A nanobody against a cupin domain, edit by edit

The target is a cupin type-2 domain-containing protein, and the binder is a nanobody of 113 residues.

Target sequence: MNIGEYKQLASLIRDTDVYKVYDLTQLNQLNVSLTELHIHKSTSGHAHDAADEVYFFIDGVGTIEIDGEKFKVKPGDMITVPGGKFHKVYNEGDKDLNFWTVFEKYEGRGK
Starting nanobody: DVQLQASGGGSVQAGGSLRLSCVASQNLFIFYILGWYRQVPGSQRERVALIMQTLTNYAGSVEGRFTISRDNAKNSIYLQMNNLKPEDSAVYYCRATRDRKYWGQGTQVTVSS

Predicted starting complex, target first:
């Protein structure tokens, strides 16, 4: 499926001045999320005790912070974030930073 | 425990190149932030370059001159240092971080004018 089709199937769970977030939570073990992070905004940053996450960067450029260290990201980049690591995404580019995440279910998100 | 062994230090004239190597006792490339730090006497260790999986980070003073890379089959990371300057003279340490920090022994880099 493409992004437009995904948005029709997924739930828009956030639509703020920071980002749009579309979740697909019907899988047993995993969640899928599409995030459109707006210009000069960042995610809240968090460390979840058990949830592994995989990030797939689609469009835009920015930075991912993992346990206090910052790494540049661009379209086509993928990174895995093991459970328990602090992570935060920053849009430092000139358009929305779009990325997929696939992550284990945890309390308050898909559970 | 993780063990790290750094090598490749030496003396070169300004404008020269060196390649540092760091061999790990096990495969670290998925779960660890790996990288290079350097220290001059009397200062704290400063970040030079980091790699997590395929993503990289460079200190501003080395960006464009230094390149971090990895060889997963050899459990190794490398630091290619080009256009070396006297201010790059330091002891270079490799580090691996997951739950705690693991340091290799230092390798001396000396750049003469």
């Amino acid at each position: 499926m493409n992004i437009g089709e995904y948005k029709q199937l997924a739930s828009l769970i956030r639509d703020t001045d920071v980002y749009k977030v579309y979740d697909l939570t019907q899988l047993n073990q995993l969640n899928v999320s599409l995030t459109e992070l707006h210009i000069h905004k960042s995610t809240s940053g968090h460390a979840h005790d058990a949830a592994d996450e995989v990030y797939f960067f689609i469009d835009g450029v920015g930075t991912i912070e993992i346990d206090g260290e910052k790494f540049k990201v661009k379209p086509g980049d993928m990174i895995t974030v093991p459970g328990g690591k602090f992570h935060k995404v920053y849009n430092e580019g000139d358009k929305d930073l779009n990325f997929w995440t696939v992550f284990e279910k945890y309390e308050g998100r898909g559970k | 425990d993780v063990q790290l062994q750094a090598s490749g230090g030496g003396s070169v004239q300004a404008g020269g190149s060196l390649r540092l190597s760091c061999v790990a006792s096990q495969n670290l490339f998925i779960f660890y932030i790996l990288g290079w730090y350097r220290q001059v006497p009397g200062s704290q260790r400063e970040r030079v370059a980091l790699i997590m999986q395929t993503l990289t980070n460079y200190a501003g003073s080395v960006e464009g001159r230094f390149t971090i890379s990895r060889d997963n089959a050899k459990n190794s990371i490398y630091l290619q240092m080009n256009n070396l300057k006297p201010e790059d003279s330091a002891v270079y340490y490799c580090r691996a971080t997951r739950d705690r920090k693991y340091w290799g022994q230092g390798t001396q880099v000396t750049v003469s004018s």

Residues are numbered sequentially along each chain as shown, so the nanobody numbers do not follow an antibody scheme. Structures and binding effects alike were computed here, not measured.

Cupins are built around a barrel of β-strands, and the site lies mostly on strands, with loops at its edge. Its middle is greasy: the target's I66, F71 and I79, with P82 nearby in a loop. Around that lie polar and charged groups, namely E69, K70, K72, D77, T80 and K85. In the starting model, the nanobody covered the greasy middle with I33 from CDR1 and with L50, M52 and L55 from CDR2. Q53 hydrogen-bonded to T80, through both its backbone and its side chain, and N57 hydrogen-bonded to the backbone of K70. F31 rested on P82, while E63 and R95 formed salt bridges with K72 and E69.

The first candidate carried M52→F + D99→N. M52→F + D99→N was predicted to be a gain for binding, and the pair went forward as the best design so far. Residue 52 is in CDR2, where the binder's methionine had touched the target's I66, F71, I79 and K85; phenylalanine touched the same four. Residue 99, in CDR3, had no lasting contact with the target as aspartate or as asparagine. The contact list therefore does not explain the gain, nor does it say which edit earned it. A flat aromatic ring is a reasonable fit for a greasy patch containing another ring, F71, but that is an inference.

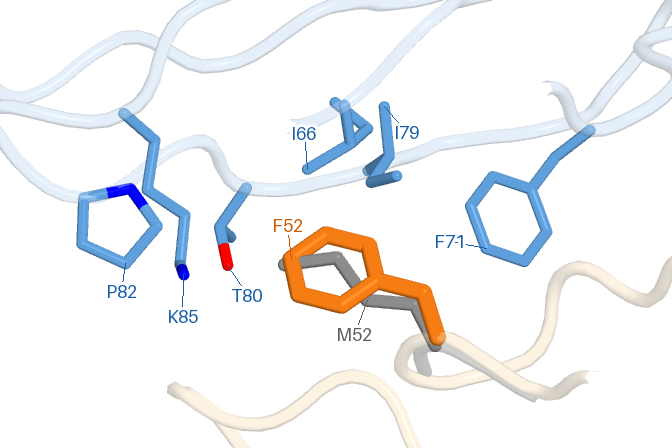
Close-up of M52→F, with the old side chain in gray, the new one in orange and the target's I66, F71, I79, T80, P82 and K85 in blue. Each close-up shows one of several predicted models, with close polar atoms joined by dashes; the description keeps to bonds found in a majority of the models.

Next came Q53→N, a shortening of the CDR2 side chain that reaches T80. The Q53→N variant was thought to leave this binder just as able to bind the target, so the best design so far kept its glutamine. Both side chains end in the same amide group, and asparagine held both hydrogen bonds to T80 while also touching I79 and T80. Elsewhere, the model lost the contact between the binder's N57 and the target's K70, and the salt bridge from E63 to K72. The likely reason for the flat result is that the amide, which both residues share, is what matters most here.

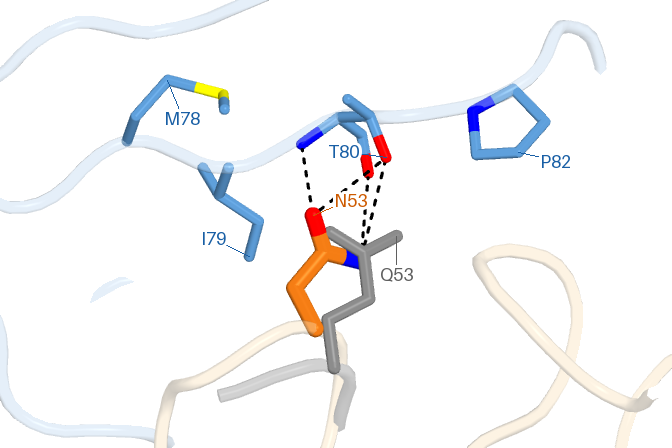
Close-up of Q53→N beside the target's M78, I79, T80 and P82.

The third candidate combined I33→M + Q53→N + T54→H. Here is the call for I33→M + Q53→N + T54→H: binding was predicted to be up, and all three edits were carried forward. In CDR1, M33 kept the contacts that I33 had made with the target's I66, E69 and F71. In CDR2, N53 again held its hydrogen bonds to T80. The clearest change was at 54, where threonine had only grazed M78 and histidine now contacted D77 and hydrogen-bonded to it. A histidine beside an acid is a sensible polar match, which may account for part of the gain. Q53→N had been neutral alone, but the trial cannot divide the credit among the three.

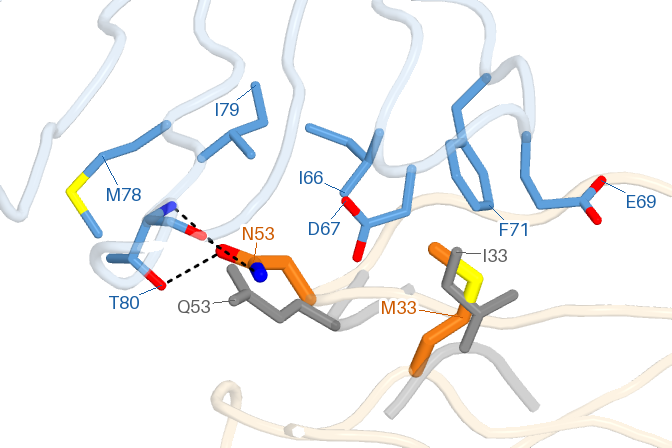
Close-up of I33→M and Q53→N with the target's I66, D67, E69, F71, M78, I79 and T80.

The fourth candidate changed three neighbors in CDR2 at once: N53→Q + H54→D + L55→M. The verdict on N53→Q + H54→D + L55→M was much reduced binding, by prediction, and the best design so far stood. Before the edits, N53 held T80, H54 held D77, and L55 lay against the target's F71 and I79. Afterward the model could not place the binder reliably, so there are no new contacts to compare. Glutamine had served at 53 in earlier designs, which makes it a less likely culprit. Aspartate at 54 would set one negative charge near another, D77, and that may have hurt, though the trial does not isolate it.

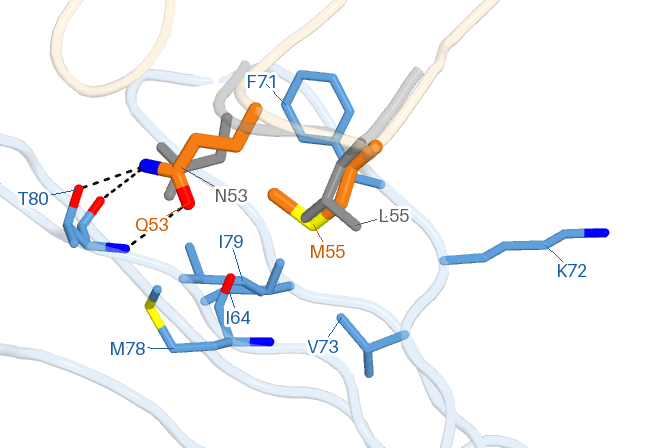
Close-up of L55→M and N53→Q near the target's I64, F71, K72, V73, M78, I79 and T80.

The fifth candidate was I30→E + N53→V + H54→W. I30→E + N53→V + H54→W was predicted to be a heavy loss for binding, and none of it was kept. I30, in CDR1, had touched the target's T80; N53 had hydrogen-bonded to the same residue, and H54 to D77. Again no dependable placement emerged. Valine's side chain cannot form hydrogen bonds, so the link from residue 53 to T80 could not have survived intact, and this probably contributed. How much the other two edits added is unknown.

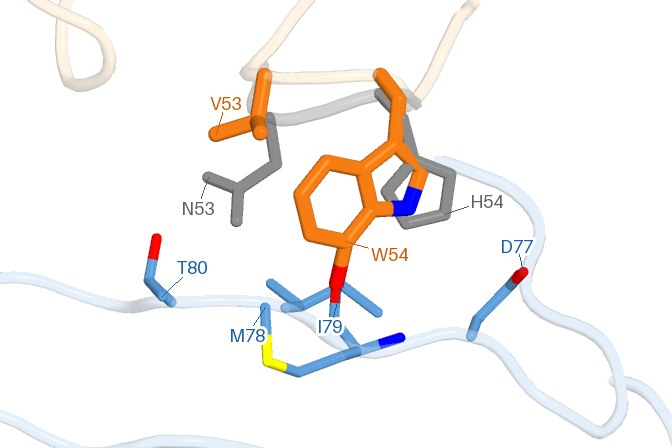
Close-up of H54→W and N53→V with the target's D77, M78, I79 and T80.

L50→R was tried alone, putting a long, positively charged side chain in CDR2 where a leucine had touched the target's E69 and F71. The L50→R variant was thought to leave this binder less able to bind the target, and leucine stayed. The arginine did form a salt bridge with E69, as its charge would suggest, but contact with F71 disappeared. The backbone hydrogen bond from the binder's R98 to K85 went too. The plausible reading is that the new charge pair did not repay the greasy contact it replaced.

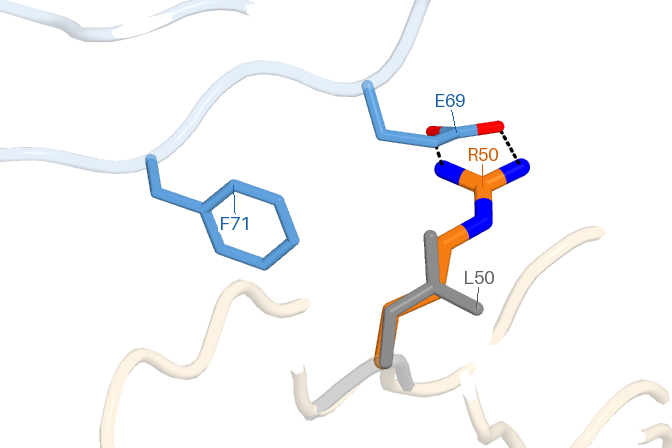
Close-up of L50→R beside the target's E69 and F71.

F31→E replaced an aromatic residue in CDR1, at the edge of the site, with an acid. Here is the call for F31→E: binding was predicted to be flat, and the best design so far kept its phenylalanine. F31 had rested on the target's P82. E31 still touched P82, and its backbone picked up a hydrogen bond to K85. N53 also gained contact with T80. No salt bridge to K85 appeared, despite the opposite charges. With the P82 contact preserved, it seems this edge position does not depend on an aromatic ring.

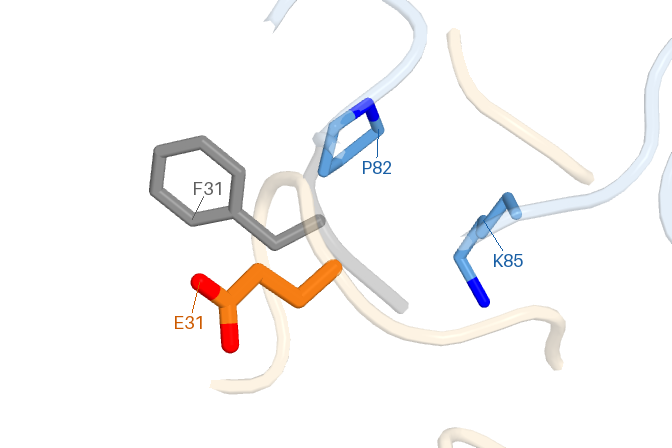
Close-up of F31→E with the target's P82 and K85.

F52→L kept residue 52 greasy but took away its ring. The verdict on F52→L was much reduced binding, according to the model, and the edit was dropped. F52 had reached the target's I66, F71, I79 and K85; L52 kept only F71 and I79. Two contacts arose elsewhere, a backbone hydrogen bond from I30 to T80 and a touch of R98 on P82, while F31 lost P82 and N53 lost I79. Leucine is smaller than phenylalanine, and the lost reach is the likeliest reason for the drop.

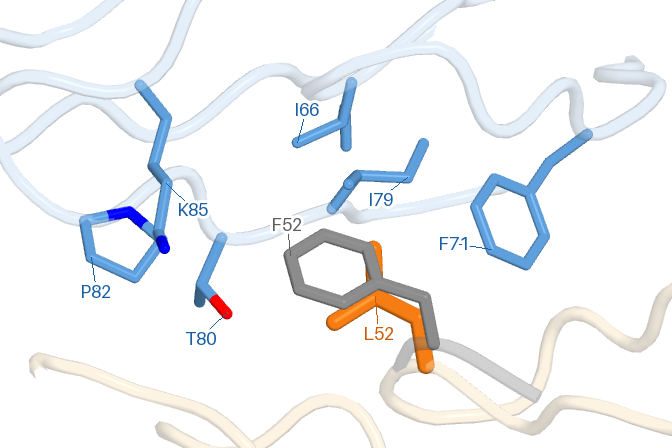
Close-up of F52→L with the target's I66, F71, I79, T80, P82 and K85.

The next candidate paired I51→M + L55→Y, both in CDR2. I51→M + L55→Y was predicted to be a severe loss for binding, so both original residues remained. I51 had no lasting contact with the target, whereas L55 lay on F71 and I79. The variant gave no trustworthy placement. Tyrosine is bulkier than leucine and carries a polar hydroxyl, so it may have suited this greasy spot poorly, but the partner edit leaves that unproven.

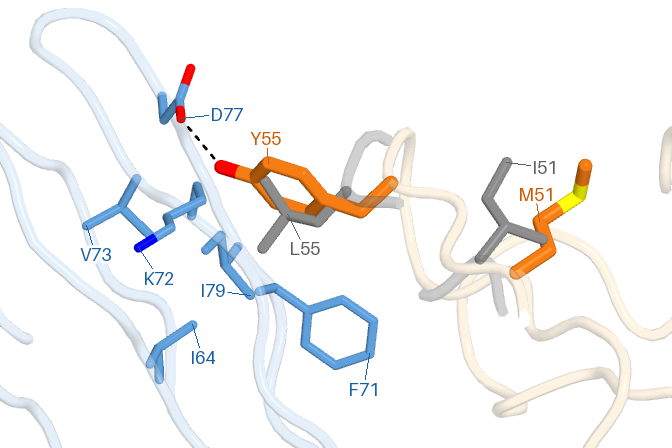
Close-up of L55→Y and I51→M near the target's I64, F71, K72, V73, D77 and I79.

H54→Y tested the D77 contact by itself. The H54→Y variant was thought to leave this binder less able to bind the target, and histidine was retained. H54 had touched D77 and hydrogen-bonded to it; Y54 kept no lasting contact with the target at all. Tyrosine can form hydrogen bonds, but none appeared here. Losing the polar link to D77 is the probable cause, and the drop was plain rather than drastic.

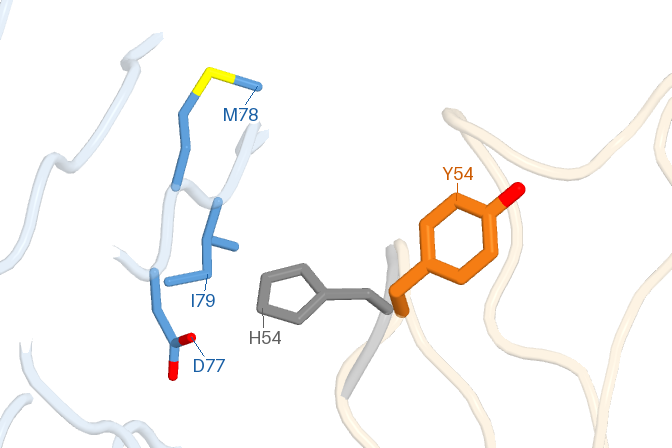
Close-up of H54→Y with the target's D77, M78 and I79.

N53→L swapped the CDR2 amide for a purely greasy side chain of similar size. Here is the call for N53→L: binding was predicted to be far down, and asparagine stayed in the best design so far. N53 had touched I79 and made two hydrogen bonds to T80, one to its backbone and one to its side chain. Leucine's side chain can make neither, which is the natural explanation. No reliable pose was available to confirm it, but as a single edit this result belongs to residue 53 alone.

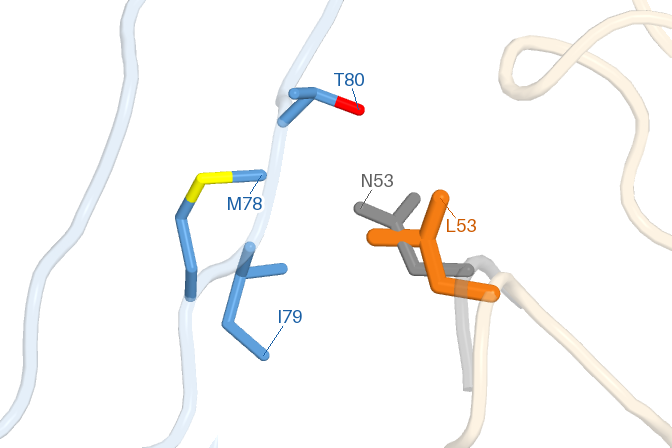
Close-up of N53→L beside the target's M78, I79 and T80.

L50→F + F52→V altered two greasy CDR2 residues together, enlarging one and shrinking the other. The verdict on L50→F + F52→V was sharply reduced binding, again a prediction, and neither edit was kept. L50 had covered the target's E69 and F71, and F52 had covered I66, F71, I79 and K85. The model found no settled arrangement for the variant. Valine is small and has no ring, so a loss at 52 would agree with the F52→L result. Whether phenylalanine at 50 also did harm cannot be told.

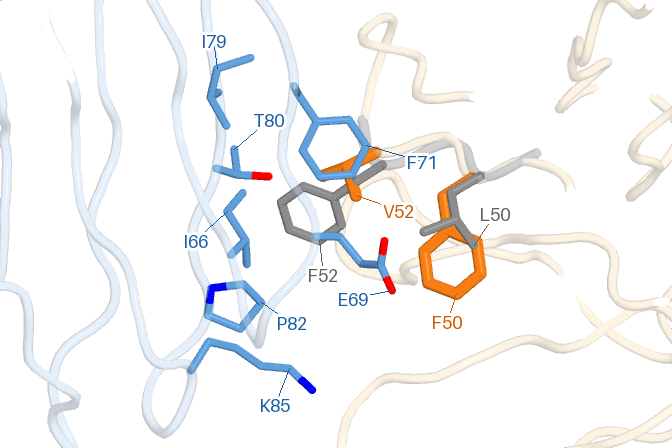
Close-up of F52→V and L50→F with the target's I66, E69, F71, I79, T80, P82 and K85.

I30→L + L55→G came next, one edit in CDR1 and one in CDR2. I30→L + L55→G was predicted to be a large loss for binding, and the best design so far was unchanged. I30 had touched T80, and L55 had covered F71 and I79. Glycine has no side chain to cover anything, so the hole left at 55 is the likelier problem. The swap of isoleucine for leucine is mild by comparison, but with no firm pose its share remains open.

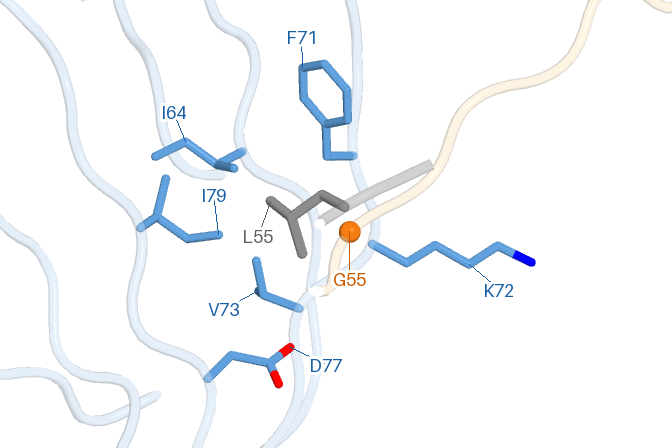
Close-up of L55→G near the target's I64, F71, K72, V73, D77 and I79.

F52→Q put a polar side chain at the position where phenylalanine covered the greasy patch. The F52→Q variant was thought to leave this binder far less able to bind the target, and it was set aside. Q52 still touched F71 and I79 and gained a hydrogen bond to the backbone of T80. I30 added a backbone hydrogen bond to T80, and L55 a contact with D77. What vanished was the contact of residue 52 with I66 and K85. The new polar links apparently did not make up for losing the greasy ring.

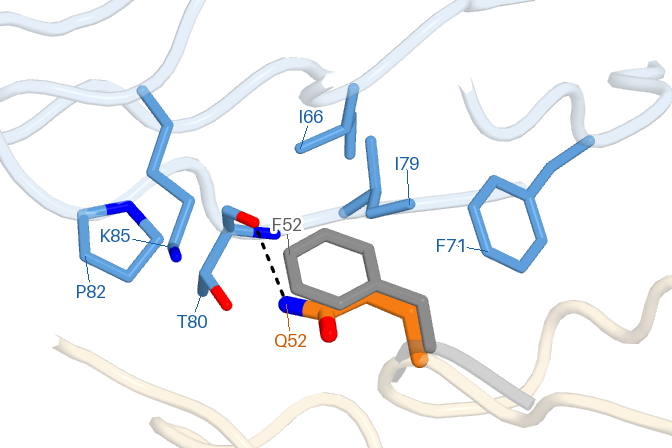
Close-up of F52→Q with the target's I66, F71, I79, T80, P82 and K85.

The following candidate carried F31→I + N57→Y. Here is the call for F31→I + N57→Y: binding was predicted to be far down, and both residues reverted. F31 had rested on P82. N57, at the far end of CDR2, had touched F71 and hydrogen-bonded to the backbone of K70. The variant had no dependable pose. Tyrosine is much larger than asparagine and may not have fitted beside F71 and K70. Position 31 had already accepted glutamate, which points suspicion toward 57 without settling it.

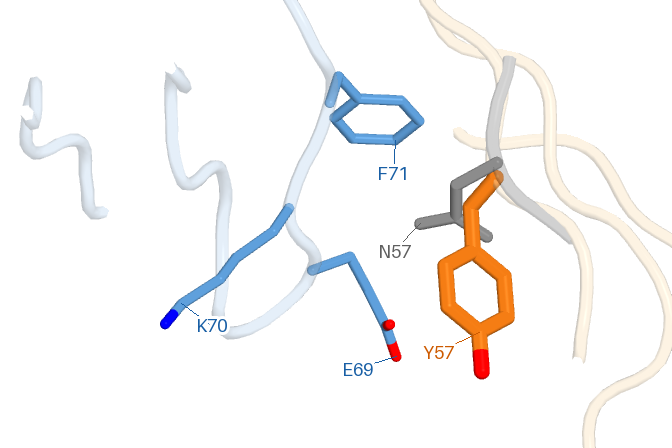
Close-up of N57→Y, laid onto the earlier design's pose, with the target's E69, K70 and F71.

The last candidate was F29→S, which traded a large greasy CDR1 residue for a small polar one. The verdict on F29→S was improved binding, as predicted, and serine was carried forward. Neither F29 nor S29 had a lasting contact with the target, so any effect must be indirect. Nearby, the binder's Y32 now touched I66 and P82 and hydrogen-bonded to D67. In exchange, F31 let go of P82, and M33 let go of I66 and E69. A shift in CDR1 that brings Y32 into play could explain the gain, but the contacts do not show why the serine would cause it.

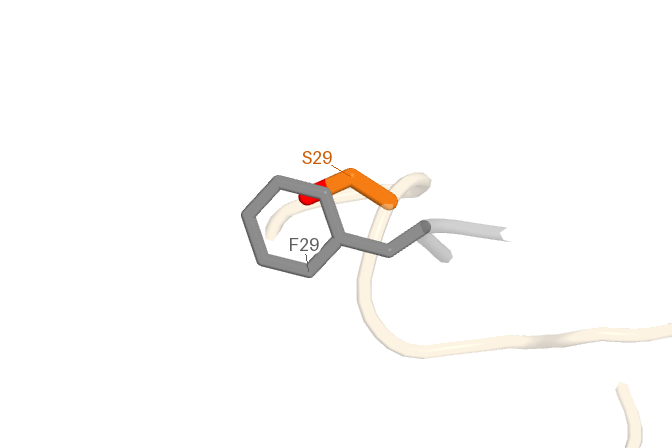
Close-up of F29→S, where no target residue is close enough to be drawn.

That made the F29→S candidate the best design overall, with six edits relative to the start: F29→S, I33→M, M52→F, Q53→N, T54→H and D99→N. It was predicted to bind far better than the starting nanobody, though its modelled interface earned only moderate confidence.

Final nanobody: DVQLQASGGGSVQAGGSLRLSCVASQNLSIFYMLGWYRQVPGSQRERVALIFNHLTNYAGSVEGRFTISRDNAKNSIYLQMNNLKPEDSAVYYCRATRNRKYWGQGTQVTVSS

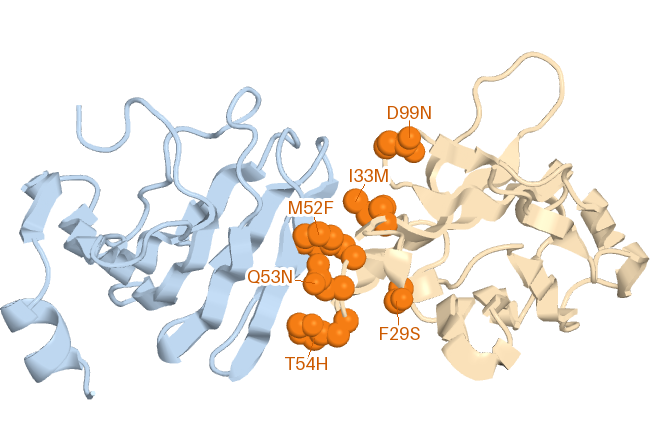
The whole final complex, with the target in pale blue, the binder in pale orange and the side chains that differ from the start as orange spheres.

What does this target want from a binder? The predictions favor a greasy center with precise polar contacts around it, most of them supplied by CDR2. Position 52 should be phenylalanine, over I66, F71 and I79: leucine and glutamine each cost a great deal alone, and valine failed in a pair. Position 50 should stay leucine, since arginine weakened the design even while pairing with E69. Position 55 also seems to want leucine against F71 and I79, though methionine, tyrosine and glycine were tried there only alongside other edits.

Position 53 needs a side-chain amide for T80. Asparagine and glutamine looked equivalent in the direct swap, while leucine was heavily penalized. At 54, histidine facing D77 was favored over tyrosine; aspartate and tryptophan appeared only in failed combinations. Asparagine at 57, bonded to the backbone of K70, is best left alone, on the weaker evidence of one paired trial.

CDR1 is more forgiving in places. Position 31 took phenylalanine or glutamate equally well, and serine at 29 was favored, perhaps by freeing Y32 to reach D67. Methionine at 33 arrived within a successful trio, so its own value is unknown, as is that of asparagine at 99. Above all, the predictions advise against trading greasy cover at 50 or 52 for a new polar bond, and against a greasy side chain at 53, where T80 needs a hydrogen-bonding partner.